Engineer: The target is a bacterial dTDP-4-dehydrorhamnose 3,5-epimerase: MNTQSKVVFTPLKRIAVDGGDVLHALKASDPEFNGFGEAYFSLIQPNFIKSWRLHKKSTLNLIVPVGAVHFVTTLDGERFEEFMLSDQADYGRLSIEPEVWMAFQGISDRQSVVLNIMDRPHNPEDVECLDLEQMAFDWND

The starting minibinder is: MLTAEERYLKYRSIWRRVMRRMIREGRISSGVRFIREQLGEDTILITIGANDAASYEAIMRAFDALLQ

Co-folded model of the target and the binder:
């Protein structure tokens, strides 16, 4: 019986410092670190939904340092795991192994920031995409 | 009588409200997640999980308060 999870949430430290907190992100010693390929920020407006993406080979390490984002993951379009990450509550890193579908929605009243730290450089051939309606998941409240 | 989908949407709406309140209050919780699984034509399994018992109990207390 395989009990290994392909999506792991890791709580991260937010350290209070005069003049601005330090938000931990990813260390080379973290179990979810599999080498560094590329990091980038995705900006997302309130209520906007970025459609389904799947990486065939890359591991994603996702952090929300500003705002709040609703992430939804699925292997097969029949079981969905939903997470809400923010710079306040549930501050942490969402690690997604290859071959997992993921989409996300901004749920802050202002623009949110998603930091994606990947173990491989971006490669268009590594990414599959689906439109929102191609998964049986209702994003309406 | 709610359908399975209507029940799922009701519980998800409550979960989103709880999480948004916790975000607004700056509370730290660990790995709270909301899980929907289709188990048949008319059956949806809903699970709320967390990385530790304290986080789970906090979310469930808030969730139960809003369910009423």
């Amino acid at each position: 019986m395989n009990t290994q999870s392909k999506v792991v949430f890791t709580p991260l430290k937010r350290i209070a410092v005069d003049g601005g907190d330090v938000l931990h992100a990813l260390k080379a010693s973290d179990p979810e670190f599999n080498g560094f390929g590329e990091a980038y920020f995705s900006l997302i407006q309130p209520n906007f939904i970025k459609s389904w993406r799947l990486h065939k080979k890359s591991t994603l390490n996702l952090i929300v340092p500003v705002g709040a984002v609703h992430f939804v993951t699925t292997l097969d379009g029949e079981r969905f795991e939903e997470f809400m990450l923010s710079d306040q509550a549930d501050y942490g890193r969402l690690s997604i192994e290859p071959e997992v579908w993921m989409a996300f929605q901004g749920i802050s009243d202002r623009q949110s920031v998603v930091l994606n730290i990947m173990d491989r450089p971006h490669n268009p051939e590594d990414v599959e995409c689906l439109d929102l309606e191609q998964m049986a998941f209702d994003w309406n409240d | 009588m709610l359908t399975a989908e209507e029940r799922y949407l009701k519980y998800r709406s409550i979960w989103r409200r709880v999480m948004r309140r916790m975000i607004r209050e700056g509370r730290i919780s660990s790995g709270v997640r909301f899980i929907r699984e289709q188990l048949g034509e008319d059956t949806i399994l809903i699970t709320i999980g967390a990385n530790d018992a304290a986080s789970y109990e906090a979310i469930m207390r808030a969730f139960d308060a809003l369910l009423q």

Analyst: All structures and outcomes here are model predictions, so experiments might show something different.

Engineer: What does Ser30Asn do? This binder loop serine only grazes the target's Phe9, Pro11 and Asp90.

Analyst: The variant ranks higher and becomes the parent, the design that further swaps build on. Asn30 rests against target Pro11, probably because its longer side chain reaches a surface that serine hardly can.

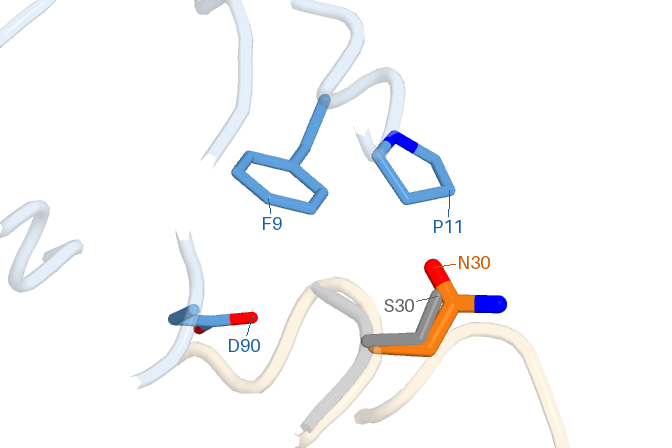
Ser30Asn near target Phe9, Pro11 and Asp90, with the old side chain gray, the new one orange and target residues blue. Throughout, dashed lines are the polar contacts of just the one model drawn; the text goes by what most predictions agree on, which may be fewer bonds.

Engineer: And Phe34Arg, in the binder's first strand? Phe34 lies against target Glu82, and their backbones hydrogen-bond.

Analyst: The calculation strongly disfavors it and finds no reliable pose. Arginine might seem a natural partner for glutamate, but the ring may be needed to support the strand pairing.

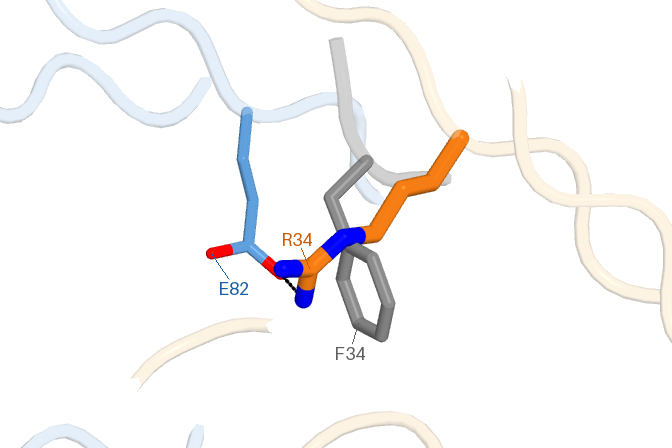
Phe34Arg beside target Glu82.

Engineer: What about Gly31Tyr? The loop glycine makes only faint contact with target Phe9 and Asp90.

Analyst: It ranks far lower, with no dependable binding arrangement. The loop may lack room for a ring, or need a backbone shape that glycine adopts most easily.

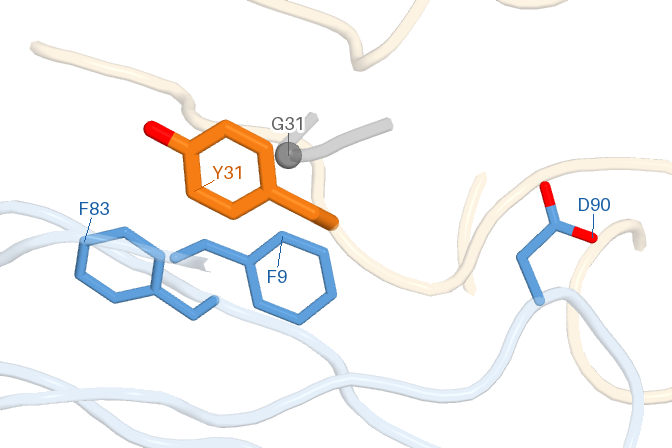
Gly31Tyr with target Phe9, Phe83 and Asp90.

Engineer: In the first helix, Arg16 hydrogen-bonds to target His70, touches Met84 and forms a salt bridge with Asp141. How does Arg16His fare?

Analyst: It is predicted to bind far better and is carried forward. His16 still touches Met84 and Asp141 but now hydrogen-bonds to target Glu82, while binder Arg20 gains contact with target Ile107. The compact ring may seat the helix well enough to outweigh the lost salt bridge.

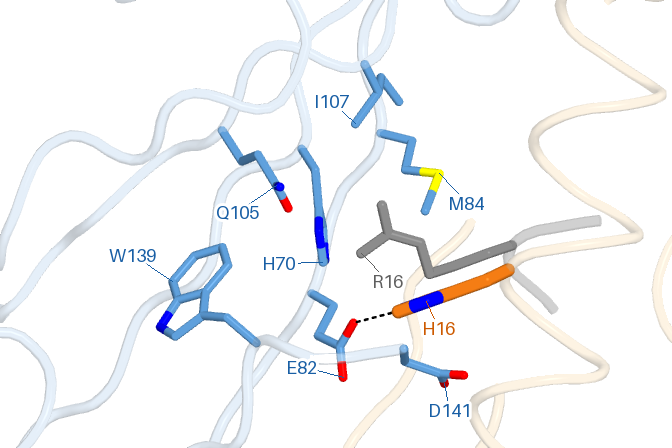
Arg16His among target His70, Glu82, Met84 and Asp141.

Engineer: Along that helix, Met19 lies on target Met84, and Ile23 on Ala68 and Ser86. What comes of Met19Ile + Ile23Lys?

Analyst: The pair ranks much lower and cannot be placed with confidence. Lysine brings charge to a largely nonpolar patch, and branched isoleucine may fit less well than methionine; either could be responsible.

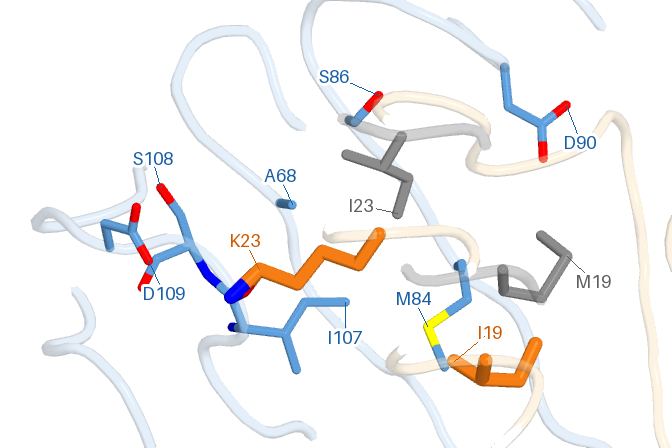
Met19Ile + Ile23Lys near target Ala68, Met84 and Ser86.

Engineer: Take His16Asn + Ile35Tyr. His16 bonds to target Glu82 and touches Met84 and Asp141, while the strand's Ile35 sits against target Arg79 and Glu81.

Analyst: This variant is heavily disfavored, and its pose is uncertain. Asparagine gives up the ring's packing surface and tyrosine could crowd the paired strands, but their effects cannot be separated.

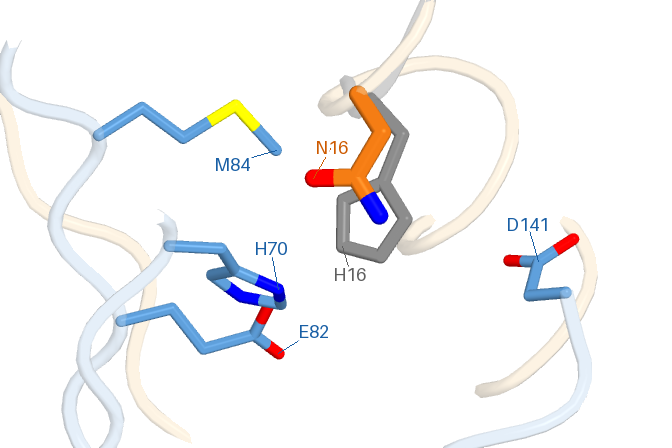
His16Asn overlaid on the parent's pose, with target His70, Glu82, Met84 and Asp141.

Engineer: How about Met19Lys + Asn51Asp? Met19 contacts target Met84, and Asn51, in a loop, hydrogen-bonds to the backbone of target Phe9.

Analyst: Predicted binding is much worse, and no credible complex emerges. Lysine puts charge beside a hydrophobic residue, and aspartate cannot donate a hydrogen bond as asparagine can. Either change might explain it.

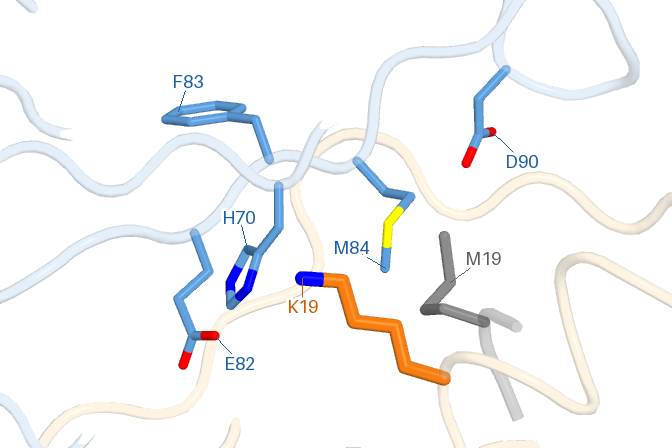
Met19Lys near target His70, Phe83 and Met84.

Engineer: What happens with Arg12Gln + Glu37Asp? Helix residue Arg12 touches target Glu82 and bonds to the Asp138 backbone; strand residue Glu37 forms a salt bridge with target Arg79.

Analyst: The calculation favors it, so both swaps join the parent. Gln12 keeps the backbone bond and adds hydrogen bonds to target Glu82 and Asn140, while Asp37 keeps the salt bridge. Binder Leu9 also gains contacts with target Asp138 and Asn140, and binder Trp15 with target Phe83. Glutamine's ability to both donate and accept bonds may help, though this variant alone cannot assign credit.

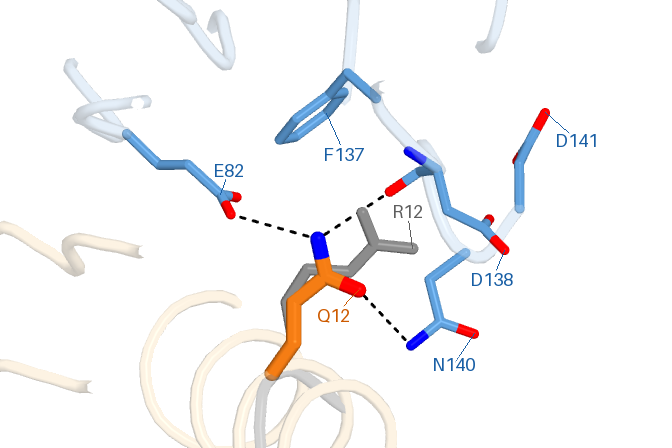
Arg12Gln with target Glu82, Asp138 and Asn140.

Engineer: And Ile35Ala, where the isoleucine spans target Arg79 and Glu81?

Analyst: That ranks far lower. Ala35 reaches only Glu81, and the binder also loses Trp15's contact with target Phe83 and Asn51's bond to target Phe9. Isoleucine suits strands and can cover the nonpolar stems of charged side chains, so removing its bulk probably loosens the wider interface.

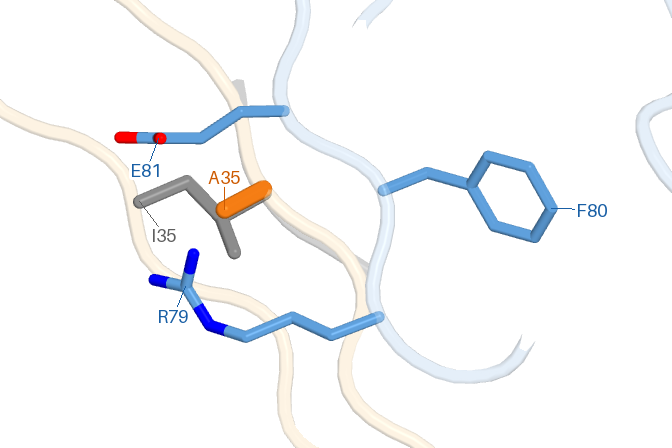
Ile35Ala opposite target Arg79, Phe80 and Glu81.

Engineer: The backbone of loop residue Val32 hydrogen-bonds to target Asp90. What does Val32Ala do?

Analyst: It is predicted to bind better and becomes the parent. Ala32 merely brushes target Glu82, Phe83 and Asp90, and binder Trp15, Met19 and Asn30 lose their contacts with target Phe83, Met84 and Pro11, respectively. The contacts do not explain the gain.

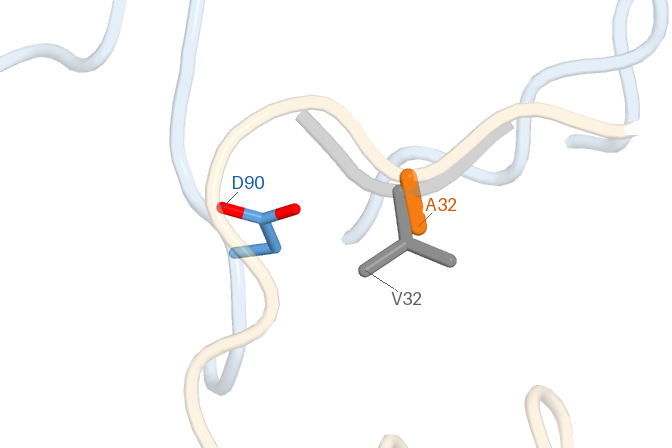
Val32Ala beside target Asp90.

Engineer: What about Ala32Val + Arg36Tyr? Ala32 has just those faint contacts, and Arg36 pairs backbone to backbone with target Phe80.

Analyst: It ranks much lower, without a trustworthy pose. Restoring valine alone would recreate the previous parent, which did dock, so the evidence points to Tyr36. Its ring may disturb the strand pairing.

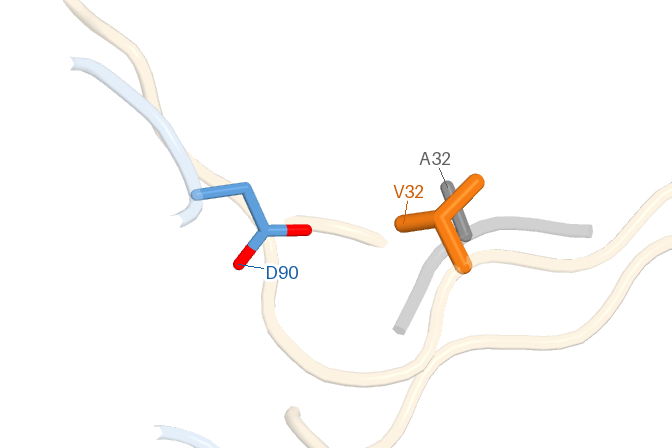
Ala32Val overlaid on the parent's pose, next to target Asp90.

Engineer: Ser29, in the binder's loop, hydrogen-bonds to target Asp90. How does Ser29Trp compare?

Analyst: The calculation disfavors it. Trp29 hardly reaches Asp90, although binder Met19 and Asn30 regain their contacts with target Met84 and Pro11. A small hydroxyl probably suits this carboxylate better than a bulky ring.

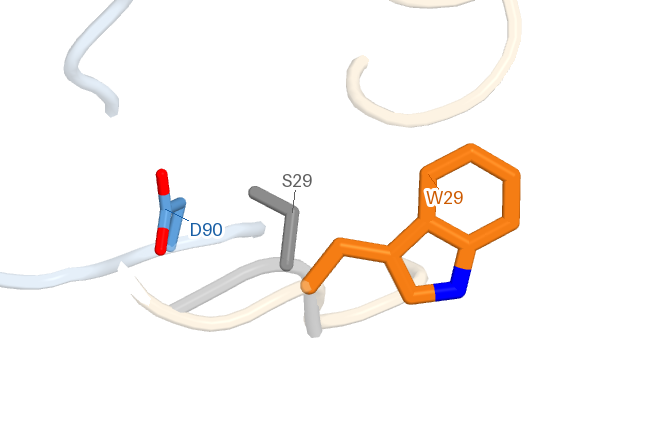
Ser29Trp near target Asp90.

Engineer: And Leu2Met, near the binder's N-terminus? Leu2 has no lasting contact with the target.

Analyst: The ranking is essentially unchanged, and the parent stays. Met2 makes no lasting contact either, which likely explains the indifference, though binder Asn30 again meets target Pro11.

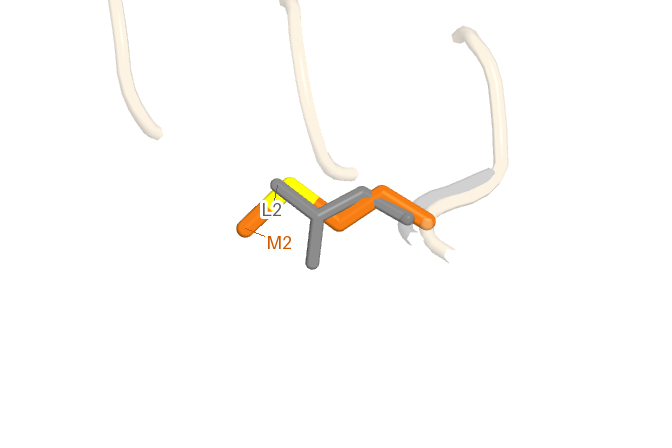
Leu2Met, with no target residue close enough to draw.

Engineer: What of Ala32Trp + Asn51Met? Ala32 skims target Glu82, Phe83 and Asp90, and Asn51 bonds to the target's Phe9 backbone.

Analyst: Predicted binding falls sharply, and no convincing placement is found. Tryptophan may overfill the loop, and methionine cannot make asparagine's side-chain hydrogen bond. Neither is singled out.

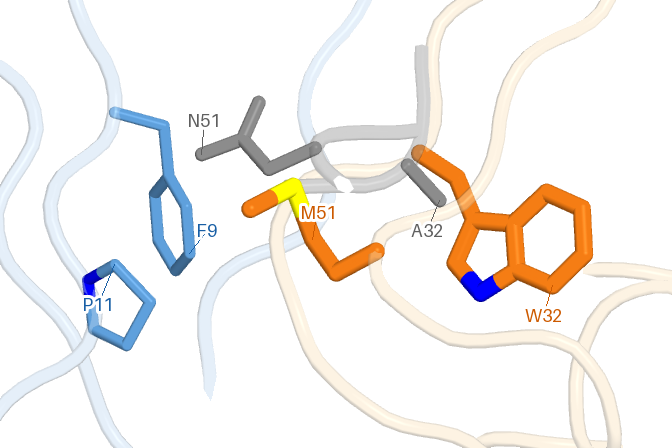
Ala32Trp + Asn51Met with target Phe9 and Pro11.

Engineer: Asp37 lies against target Arg79 in a salt bridge. What does Asp37Glu do?

Analyst: It ranks about level, so Asp37 remains. Glu37 makes the same contacts, while binder Met19 and Asn30 recover theirs with target Met84 and Pro11. Either acid seems to serve, suggesting that Gln12 drove the earlier paired gain.

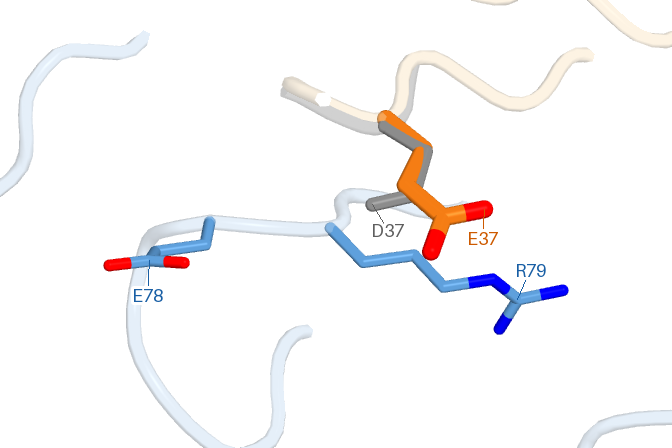
Asp37Glu beside target Glu78 and Arg79.

Engineer: In this parent, the Gly31 backbone hydrogen-bonds to target Asp90. How about Gly31Arg?

Analyst: It is strongly disfavored and leaves the pose unresolved, despite offering a positive charge near Asp90. Together with the tyrosine result, that suggests a need for glycine's small size or backbone freedom.

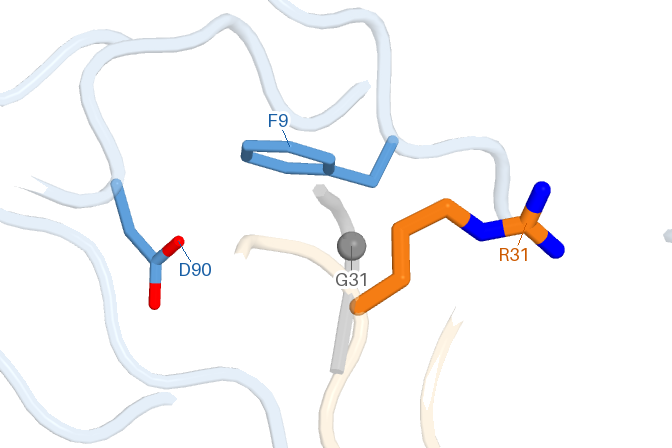
Gly31Arg near target Phe9 and Asp90.

Engineer: And Ala32Ser + Arg33Leu? Ala32 lightly touches target Glu82, Phe83 and Asp90, while the strand's Arg33 lies on Phe83.

Analyst: The variant ranks far lower, with no reliable complex. Leucine may not replace arginine's long reach across the aromatic ring, or serine may unsettle the loop; the cause stays open.

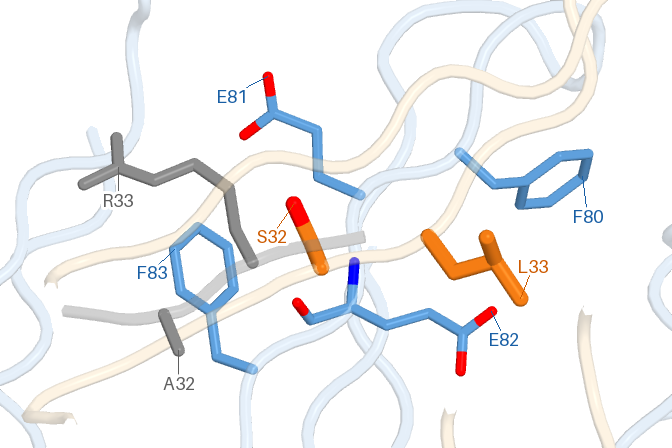
Ala32Ser + Arg33Leu overlaid on the parent's pose, with target Glu82 and Phe83.

Engineer: Which design comes out best overall?

Analyst: The one carrying Arg12Gln + Arg16His + Ser30Asn + Val32Ala + Glu37Asp, which is predicted to bind far better than the start, with a confidently modelled interface: MLTAEERYLKYQSIWHRVMRRMIREGRISNGARFIRDQLGEDTILITIGANDAASYEAIMRAFDALLQ

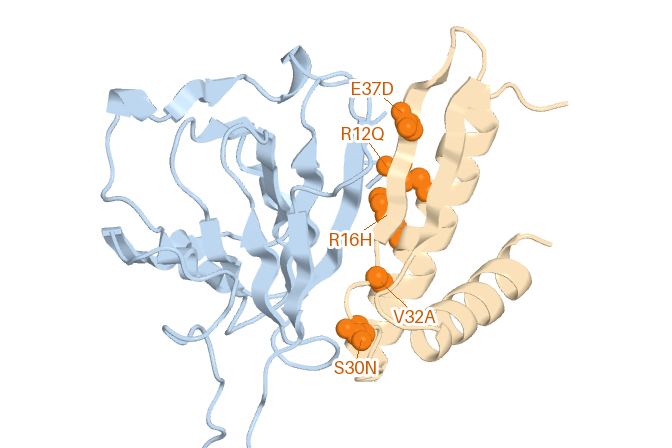
The final complex, with the target pale blue, the binder pale orange and side chains that differ from the start as orange spheres.

Engineer: So what does this target want from a binder?

Analyst: The predictions favor a strand whose Phe34, Arg36 and Gln38 pair their backbones with target Glu82, Phe80 and Glu78. Along it, they favor keeping the ring at 34, isoleucine's bulk at 35, arginine at 36 and either acid at 37, facing target Arg79.

On the helix, they prefer glutamine at 12 and histidine at 16 to arginines, with both bonding to target Glu82. Binder Trp15 covers target Met84, and Ile23 covers target Ala68 and Ser86. In the loop by target Asp90, they favor small or polar residues: Ser29, Asn30, Gly31 and Ala32.

They argue against large side chains at 29 and 31, arginine at 34, alanine at 35 and tyrosine at 36. Keeping binder Met19, Ile23, Arg33 and Asn51 also looks prudent, although those were changed only in paired swaps.